Q: The target is a DUF3906 family protein, with this sequence: MKFYKVTSEGIWTTIKVIAANSEYEAIGYFVMENQKEGNELEEISVQTMEPNEKIEWECIGFPVYKTVEEIYKKKESKSIPCIVVGLLEN

The starting binder is an antibody Fv: VH: QVQLVQSGAEVKKPGASVKVSCKASGYTFTNYNMHWVRQAPGQGLEWMGYISPKTGKAKYNEKFKGKATMTSDTSASTAYMELSSLRSDDTAVYYCARGPRGGYGLGYWGQGTTVTVSS VL: DIVMTQSPSTLSASVGDRVTITCKASQSIKKYVAWYQQKPGKAPKLLISDASTLQSGVPSRFSGSGSGTEFTLTISSLQPDDFATYFCQQTKSSPLTFGQGTKLEIK

In silico complex, binder last:
């Protein structure tokens, strides 16, 4: 299992970090979940993310960062594939 | 703090061109599309299209194809919109705008650039 | 193109009133509507995204609701600062069309 950053570059840029067993599984899951929401998807790309890669989690007067694996470990369900987090976009 | 600062007002004659700039600061320029919206005097808002600074690709409202050209310069964190073959009905305020953090909409706006086309 | 039709075009109200503005889409846009406030000579300000998500710094007296084709913006207790023009916008698909606007005036 690895972490994948899947991006759709369209009128509204959509980025999700997905835990999956391959790039194809991550892309497939990304497309299926966005299709359920009726989101328009355009140019899709995927990158492997390192577990220790940091993401801005929240701002409480200053940025608070968490790693991808920290966010994943705190998930109630760890089924594969799953969305770990949506990144800041639009 | 996200900030969009547009170039100053322009007065043009019919048939001329104008290029409006929108300089962005306070965020990673390539992470967000830049939209353009116009407002004719006393009128509502019209969405014109957007540029992706990441890909350099623009998408246009069909109404403005051939009229507007949207570009960007990532090294200057600046988006541009050029209007060609100006007519009096191109007189309007032109805004650049960026989406909010999460969700669909236009959360950050430039101050607007007034383009006046008169003979 | 998806047509967004606002009603009313002009609304007269007093401070303290509950105000409702309606926007109808020509086809389903699910939750993908945004609401803006615009004062003379200024850029629009995003109040609500995705039908009901209140934007940061927007007073809690503003709320949005609706799904599909009919949407409302509500101001629960009108304040002097709220006299402005309000626009809806569908954000689902290109071109991202706006409603024609609702001017909210002091009675």
């Amino acid at each position: 299992m690895k972490f994948y950053k899947v991006t759709s570059e369209g009128i509204w840029t959509t980025i999700k970090v997905i835990a999956a067993n391959s790039e194809y599984e991550a892309i497939g899951y990304f497309v299926m979940e966005n299709q359920k929401e009726g989101n328009e998807l355009e140019e899709i790309s995927v990158q492997t993310m390192e577990p220790n890669e940091k993401i801005e989690w929240e701002c409480i007067g200053f940025p608070v960062y968490k790693t991808v694996e920290e966010i994943y470990k705190k998930k109630e369900s760890k089924s594969i594939p799953c969305i770990v987090v949506g990144l800041l976009e639009n | 703090q996200v900030q969009l600062v547009q170039s100053g007002a322009e007065v043009k004659k019919p048939g001329a061109s104008v290029k409006v700039s929108c300089k962005a600061s306070g965020y990673t320029f390539t992470n967000y599309n830049m939209h353009w919206v116009r407002q004719a005097p006393g009128q509502g808002l019209e969405w014109m299209g957007y540029i992706s600074p990441k890909t350099g690709k623009a998408k246009y409202n069909e109404k403005f194809k051939g009229k507007a050209t949207m570009t960007s310069d990532t090294s200057a964190s600046t988006a541009y919109m050029e209007l060609s073959s100006l007519r009096s009905d191109d007189t309007a305020v032109y805004y650049c705008a960026r989406g909010p953090r999460g969700g669909y909409g236009l959360g950050y706006w430039g101050q607007g650039t007034t383009v006046t086309v008169s003979s | 193109d998806i047509v967004m039709t606002q009603s009313p075009s002009t609304l007269s109200a007093s401070v303290g009133d509950r105000v409702t503005i309606t926007c109808k889409a020509s086809q389903s846009i699910k939750k993908y509507v945004a609401w803006y406030q615009q004062k003379p000579g200024k850029a629009p300000k995003l109040l609500i995204s995705d039908a009901s998500t209140l934007q940061s710094g927007v007073p809690s007296r503003f709320s949005g609701s609706g799904s599909g084709t009919e949407f409302t913006l509500t101001i629960s207790s009108l304040q002097p600062d709220d006299f402005a023009t309000y626009f809806c916008q569908q954000t689902k698909s290109s071109p991202l069309t706006f409603g024609q606007g609702t001017k909210l005036e002091i009675k």

Where on the target does it sit?

A: On the loop carrying Gly10, Ile11 and Trp12, flanked by Asn39, several glutamates and the tail ending in Glu89 and Asn90. All structures and binding outcomes here are computed predictions, not measurements. Target residues have no prefix, while H: and L: mark the binder's heavy and light chains, each numbered sequentially.

Q: Would H:R101K make a stronger or a weaker candidate than its parent, the starting design?

A: Neither; it is predicted to be equivalent. In CDR-H3, H:Arg101 forms a salt bridge with Glu56, whereas lysine only grazes Leu88, Glu89 and Asn90. That bridge seems dispensable. The parent, always the best design so far, stays.

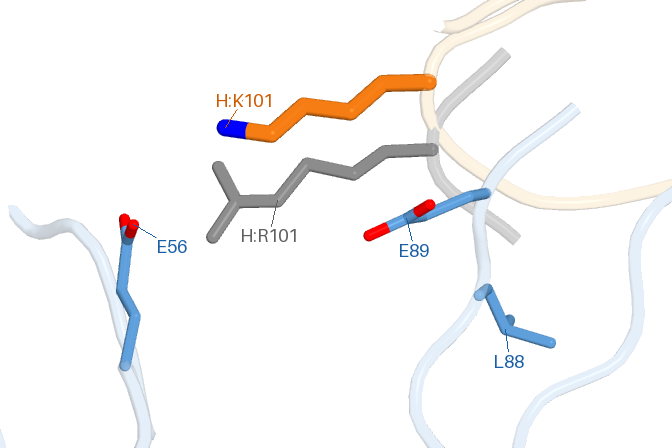
H:R101K near Glu56, Leu88 and Glu89, with the old side chain gray, the new one orange and target residues blue. In every panel, a dashed line is a polar contact in that particular model; the description keeps to bonds found in a majority of the models.

Q: What would you anticipate from H:Y104L?

A: Essentially no change in predicted binding, so it is not kept. Leucine rests against Trp12 as the CDR-H3 tyrosine does and also meets Asn90, which gains a hydrogen bond from the H:Pro100 backbone. An aromatic ring appears unnecessary here.

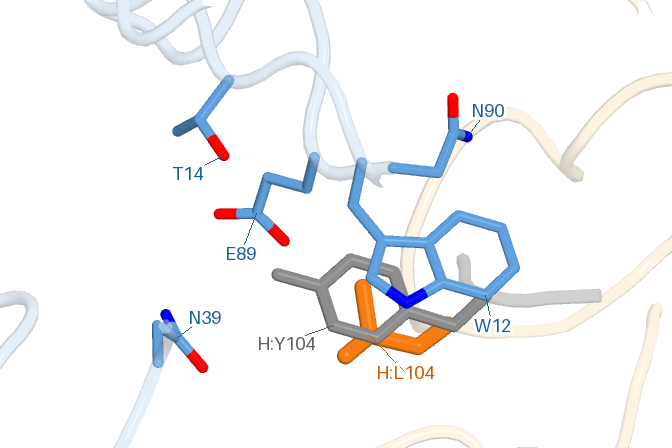
H:Y104L with Trp12, Asn39 and Asn90.

Q: How would L:S93K change engagement with the target?

A: It leaves modelled engagement unchanged, and the parent stands. Both side chains at this CDR-L3 position merely brush Glu40, so the added positive charge yields no salt bridge.

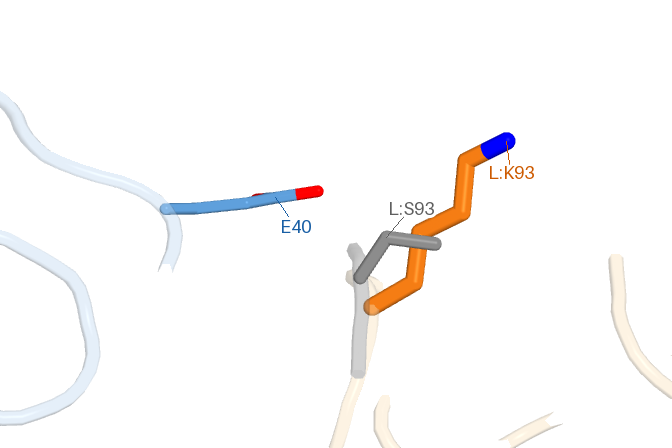
L:S93K beside Glu40.

Q: What do H:N33L, H:G105Y and L:L96F together do to the strength of the complex?

A: They are predicted to weaken it greatly and are dropped. In the parent, H:Asn33 of CDR-H1 hydrogen-bonds to the backbone of Gly10 and Ile11, H:Gly105 skims Trp12, and L:Leu96 lies against Ile11 and Trp12. The variant cannot be placed reliably on the target. Lost hydrogen bonds and crowding by larger rings are both plausible, but this design cannot separate them.

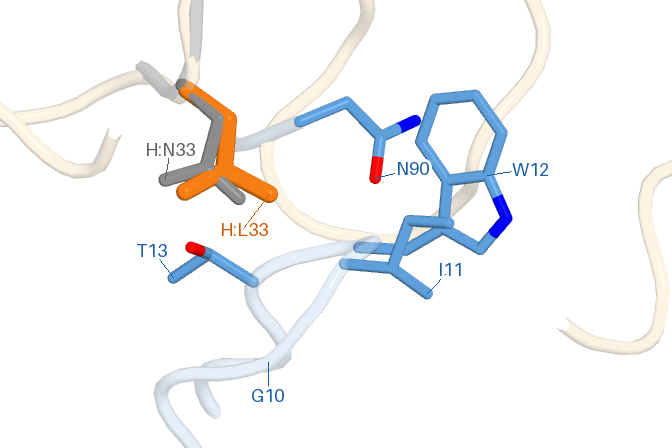
H:N33L, with the variant laid onto the parent's pose, near Gly10, Ile11 and Trp12.

Q: True or false: relative to the parent, H:K57L would favor binding.

A: False; predicted binding is about the same, so lysine stays. CDR-H2 loses its salt bridge to Glu43, and leucine finds no lasting partner. Elsewhere, H:Tyr32 meets Leu88 and L:Lys30 meets Gly38, which may compensate.

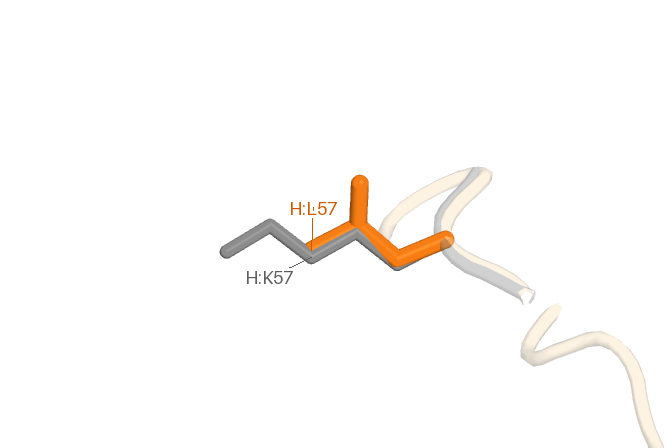
H:K57L, with the parent laid onto the new pose and no target residue close enough to draw.

Q: How would binding shift if the binder took on H:N33L alone?

A: It is expected to weaken, so asparagine stays. Again no reliable pose emerges. Leucine is similar in size but lacks the amide that bonds to the Gly10 and Ile11 backbone, suggesting that this loop needs a polar partner.

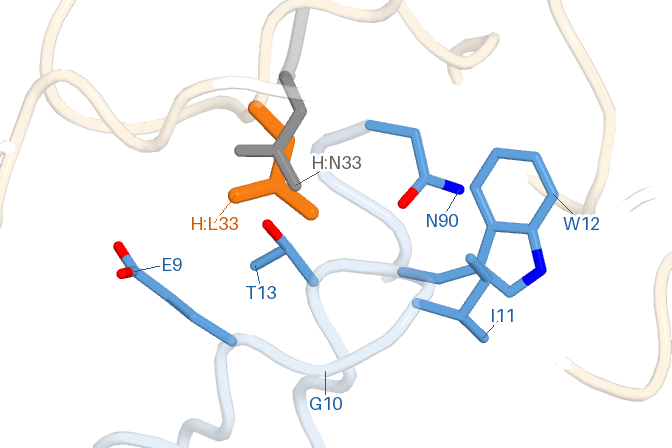
H:N33L with Gly10, Ile11, Trp12 and Thr13.

Q: Would combining H:P100M, H:R101K and H:G102P give a stronger or a weaker candidate?

A: Neither; it is modelled as equivalent and set aside. Methionine loses proline's light touch on the tail, and lysine trades the Glu56 bridge for contact with Glu89. H:Pro102 leans on Trp12 and Thr14, replacing glycine's backbone bond to Glu89. The pose shifts, adding hydrogen bonds to Thr13 and Gly10 but parting H:Tyr104 from Trp12. Gains and losses apparently cancel.

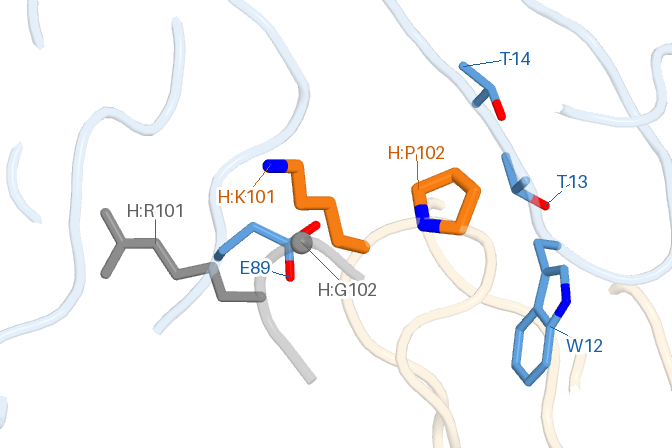
H:R101K and H:G102P, with the parent laid onto the new pose, near Trp12, Thr14 and Glu89.

Q: What outcome would you anticipate for H:R101V?

A: Essentially no predicted change, and the parent remains. Valine touches Glu58 instead of bridging to Glu56, while H:Thr28 and H:Tyr108 gain hydrogen bonds to Glu56 and Glu58, respectively. In this parent, the position seems not to need a charge.

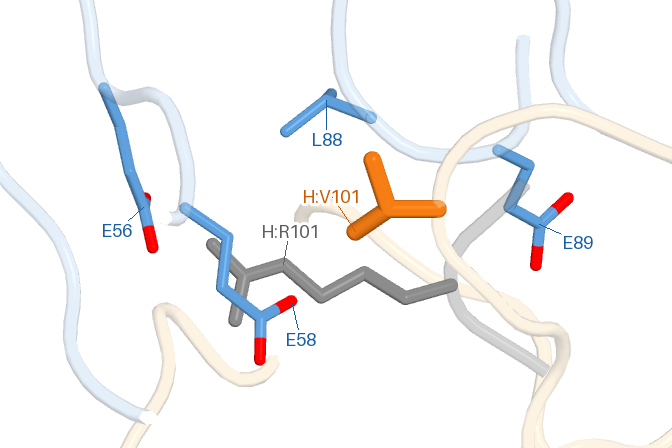
H:R101V with Glu56, Glu58, Leu88 and Glu89.

Q: How would H:Y104K change engagement?

A: It strengthens predicted engagement, and this design becomes the parent. Lysine preserves the contact with Trp12 and adds a hydrogen bond to Asn39. Its slender chain probably suits the face of the indole ring while delivering a compact amine to the asparagine. In the light chain, L:Lys92 gains a salt bridge to Glu40 and L:Lys30 meets Gly38.

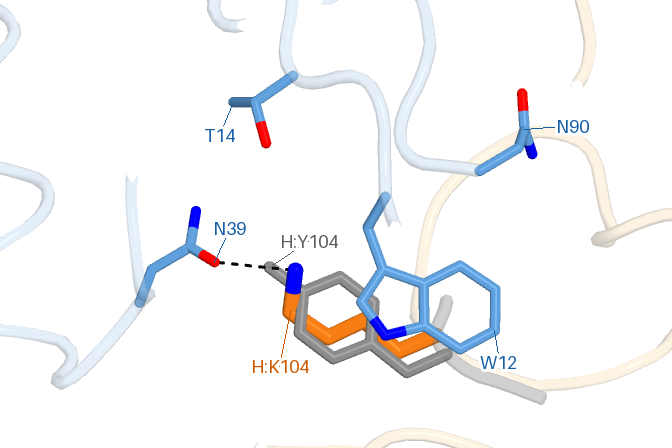
H:Y104K with Trp12, Thr14, Asn39 and Asn90.

Q: What do H:F29S, H:G99A and L:K30Y do to the complex?

A: They strengthen it in the prediction, and all three carry forward. Where glycine only grazes Asn90, H:Ala99 fits against both Trp12 and Asn90. In CDR-L1, L:Tyr30 exchanges lysine's Gly38 contact for packing and a hydrogen bond with Glu37. Neither H:Phe29 nor its replacement holds a target contact. The added methyl and phenol groups could both help, but no mutation is isolated.

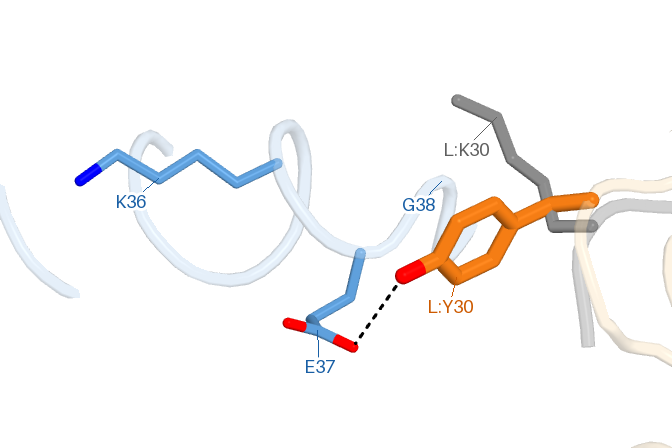
L:K30Y with Lys36, Glu37 and Gly38.

Q: True or false: H:K104R would favor binding over this parent.

A: False; it is predicted to disfavor binding, so lysine stays. Arginine retains the Trp12 contact and the Asn39 hydrogen bond, and L:Tyr32 also bonds to Asn39. However, H:Gly103 loses its backbone bond to Glu89, H:Tyr50 leaves Gly10, and L:Tyr32 leaves Gly38. The broader guanidinium group may unsettle its neighbors despite carrying the same charge.

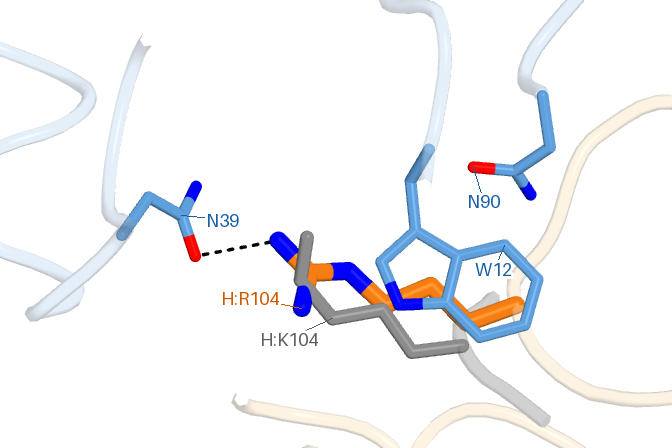
H:K104R with Trp12, Asn39 and Asn90.

Q: How would binding shift with H:N33K, H:K54Y and H:K104V?

A: It is expected to weaken sharply, and none is kept. H:Lys33 still bonds to the Gly10 backbone but takes Thr13 in place of Ile11. H:Tyr54 forfeits the salt bridge to Glu9, and H:Val104 touches Trp12 but cannot bond to Asn39. Ile11 also loses its contact with H:His35 and its backbone bond to H:Tyr50. Several polar links go at once, so the blame cannot be assigned.

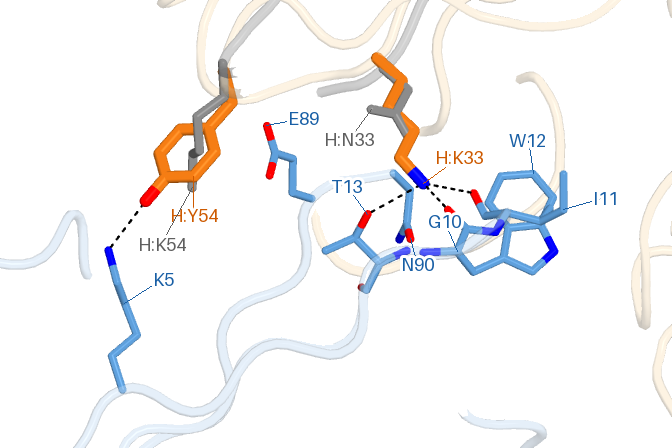
H:N33K and H:K54Y, with the parent laid onto the new pose, near Gly10, Ile11 and Thr13.

Q: Would H:R101Q be a stronger or a weaker candidate?

A: Neither; the prediction is about level, and arginine stays. It has no stable partner in this parent, and glutamine only skims Leu88, Glu89 and Asn90, so little seems to be lost or gained.

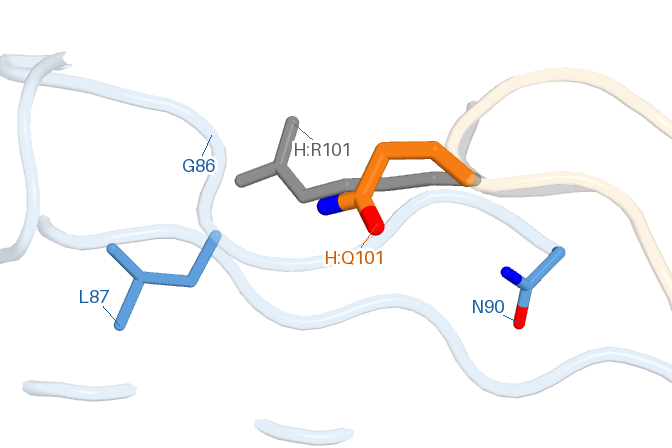
H:R101Q with Gly86, Leu87 and Asn90.

Q: What would you anticipate from H:R101K, H:G103A and H:K104R together?

A: A decline in predicted binding, leaving the parent in place. H:Lys101 only brushes Leu88, and H:Ala103 loses glycine's backbone bond to Glu89. H:Arg104 keeps lysine's partners, but H:Ala99 comes away from Trp12. Since H:K104R is unfavorable alone, it could account for the decline without the others.

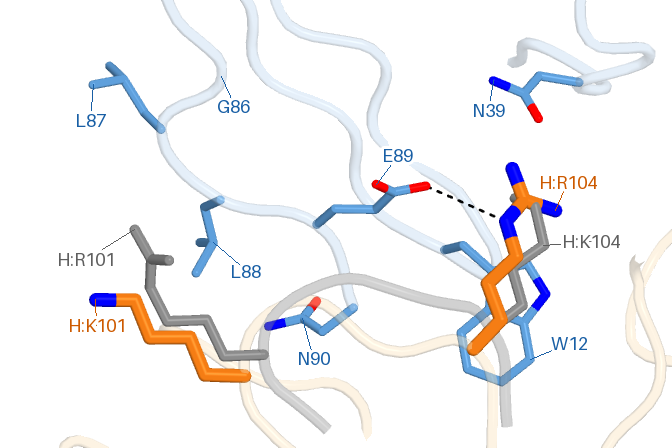
H:K104R and H:R101K with Trp12, Asn39, Leu88 and Glu89.

Q: How would H:G103P, H:K104P and L:K92L change engagement?

A: They greatly weaken modelled engagement and are discarded. They remove, respectively, the backbone bond to Glu89, the hydrogen bond to Asn39 and the salt bridge to Glu40, although H:Pro104 still touches Trp12. Adjacent prolines lack backbone amide hydrogens and may constrain CDR-H3, but each mutation's share is unknown.

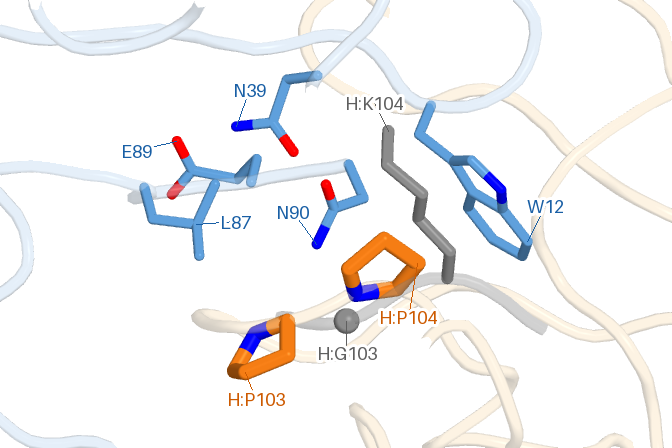
H:K104P and H:G103P with Trp12, Asn39, Glu89 and Asn90.

Q: What does H:G107H do to the strength of the complex?

A: It is predicted to strengthen it, making this design the parent. Neither glycine nor histidine at this CDR-H3 position steadily touches the target, so the effect looks indirect. H:Tyr32 gains hydrogen bonds to the backbone of Glu89 and Asn90, and H:Pro100 settles against Leu88, while H:Lys54 releases Glu9 and H:His35 leaves Ile11. Histidine may reshape the loop to suit the target's tail, though the contacts do not show how.

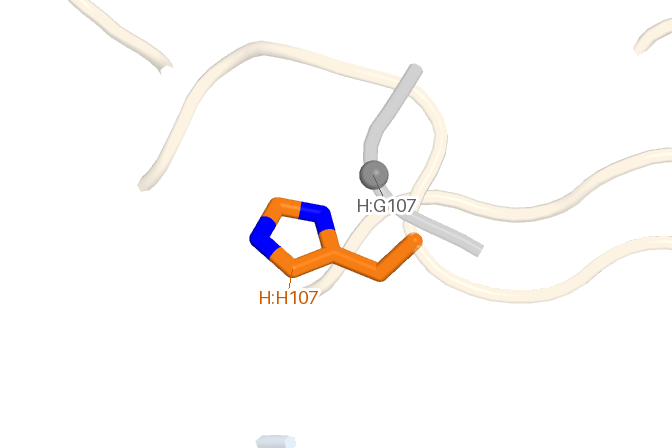
H:G107H, with no target residue close enough to draw.

Q: True or false: relative to the parent, H:Y50V would favor binding.

A: False; predicted binding is far weaker, so tyrosine stays. In CDR-H2, H:Tyr50 covers Gly10 and Ile11 and hydrogen-bonds to the Ile11 backbone. Valine keeps only the packing against Ile11. The pose shifts, and although H:Lys57 bridges to Glu43, the H:Tyr32 bonds to the tail and the H:Pro100 contact disappear. Tyrosine's reach and hydroxyl probably help position the whole binder.

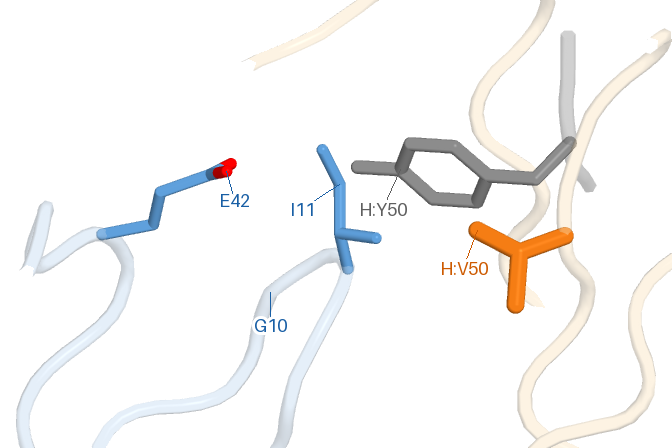
H:Y50V with Gly10, Ile11 and Glu42.

Q: Which design is best overall?

A: The one carrying H:F29S, H:G99A, H:Y104K, H:G107H and L:K30Y. It is predicted to bind far better than the start, with a confidently modelled interface. Its sequence is: VH: QVQLVQSGAEVKKPGASVKVSCKASGYTSTNYNMHWVRQAPGQGLEWMGYISPKTGKAKYNEKFKGKATMTSDTSASTAYMELSSLRSDDTAVYYCARAPRGGKGLHYWGQGTTVTVSS VL: DIVMTQSPSTLSASVGDRVTITCKASQSIYKYVAWYQQKPGKAPKLLISDASTLQSGVPSRFSGSGSGTEFTLTISSLQPDDFATYFCQQTKSSPLTFGQGTKLEIK

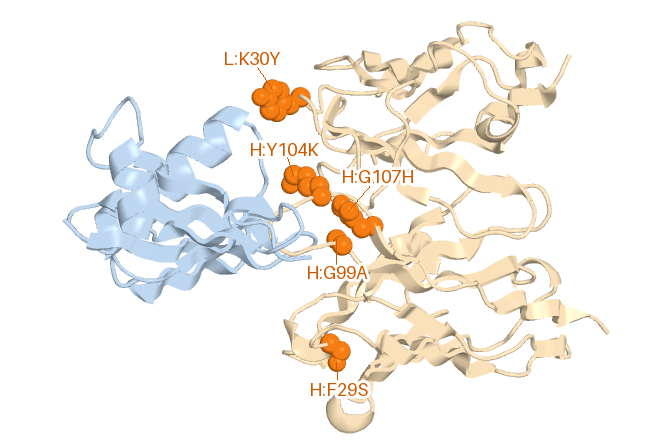
The whole final complex, with the target pale blue, the binder pale orange and side chains that differ from the start as orange spheres.

Q: What does this target want from a binder?

A: The predictions favor close nonpolar packing around Ile11 and Trp12. H:Trp47, H:Tyr50 and L:Leu96 surround the isoleucine, while H:His35, H:Ala99, H:Leu106, L:Thr91 and L:Leu96 meet the tryptophan. That loop's backbone is best served by polar partners, the amide of H:Asn33 and the hydroxyl of H:Tyr50. Between Trp12 and Asn39, H:Lys104 is preferred over tyrosine and arginine.

Around this core, the favored design sets L:Tyr30 and L:Tyr32 against Glu37, pairs L:Lys92 with Glu40 and H:Lys59 with Glu42, and holds the tail through H:Tyr32 and H:Pro100, apparently helped by H:His107. Not every salt bridge matters, since those to Glu43 and Glu56 go without predicted cost. H:Arg101 tolerates replacement in earlier parents, but it bridges to Glu9 and Glu89 in the final design, where that tolerance is untested.

The predictions argue against replacing the backbone-binding H:Asn33 or H:Tyr50 with purely nonpolar side chains, and against treating arginine as interchangeable with H:Lys104. Less certainly, because the evidence comes from combined mutations, they also disfavor prolines at H:Gly103 and H:Lys104 and bulky rings at H:Gly105 and L:Leu96.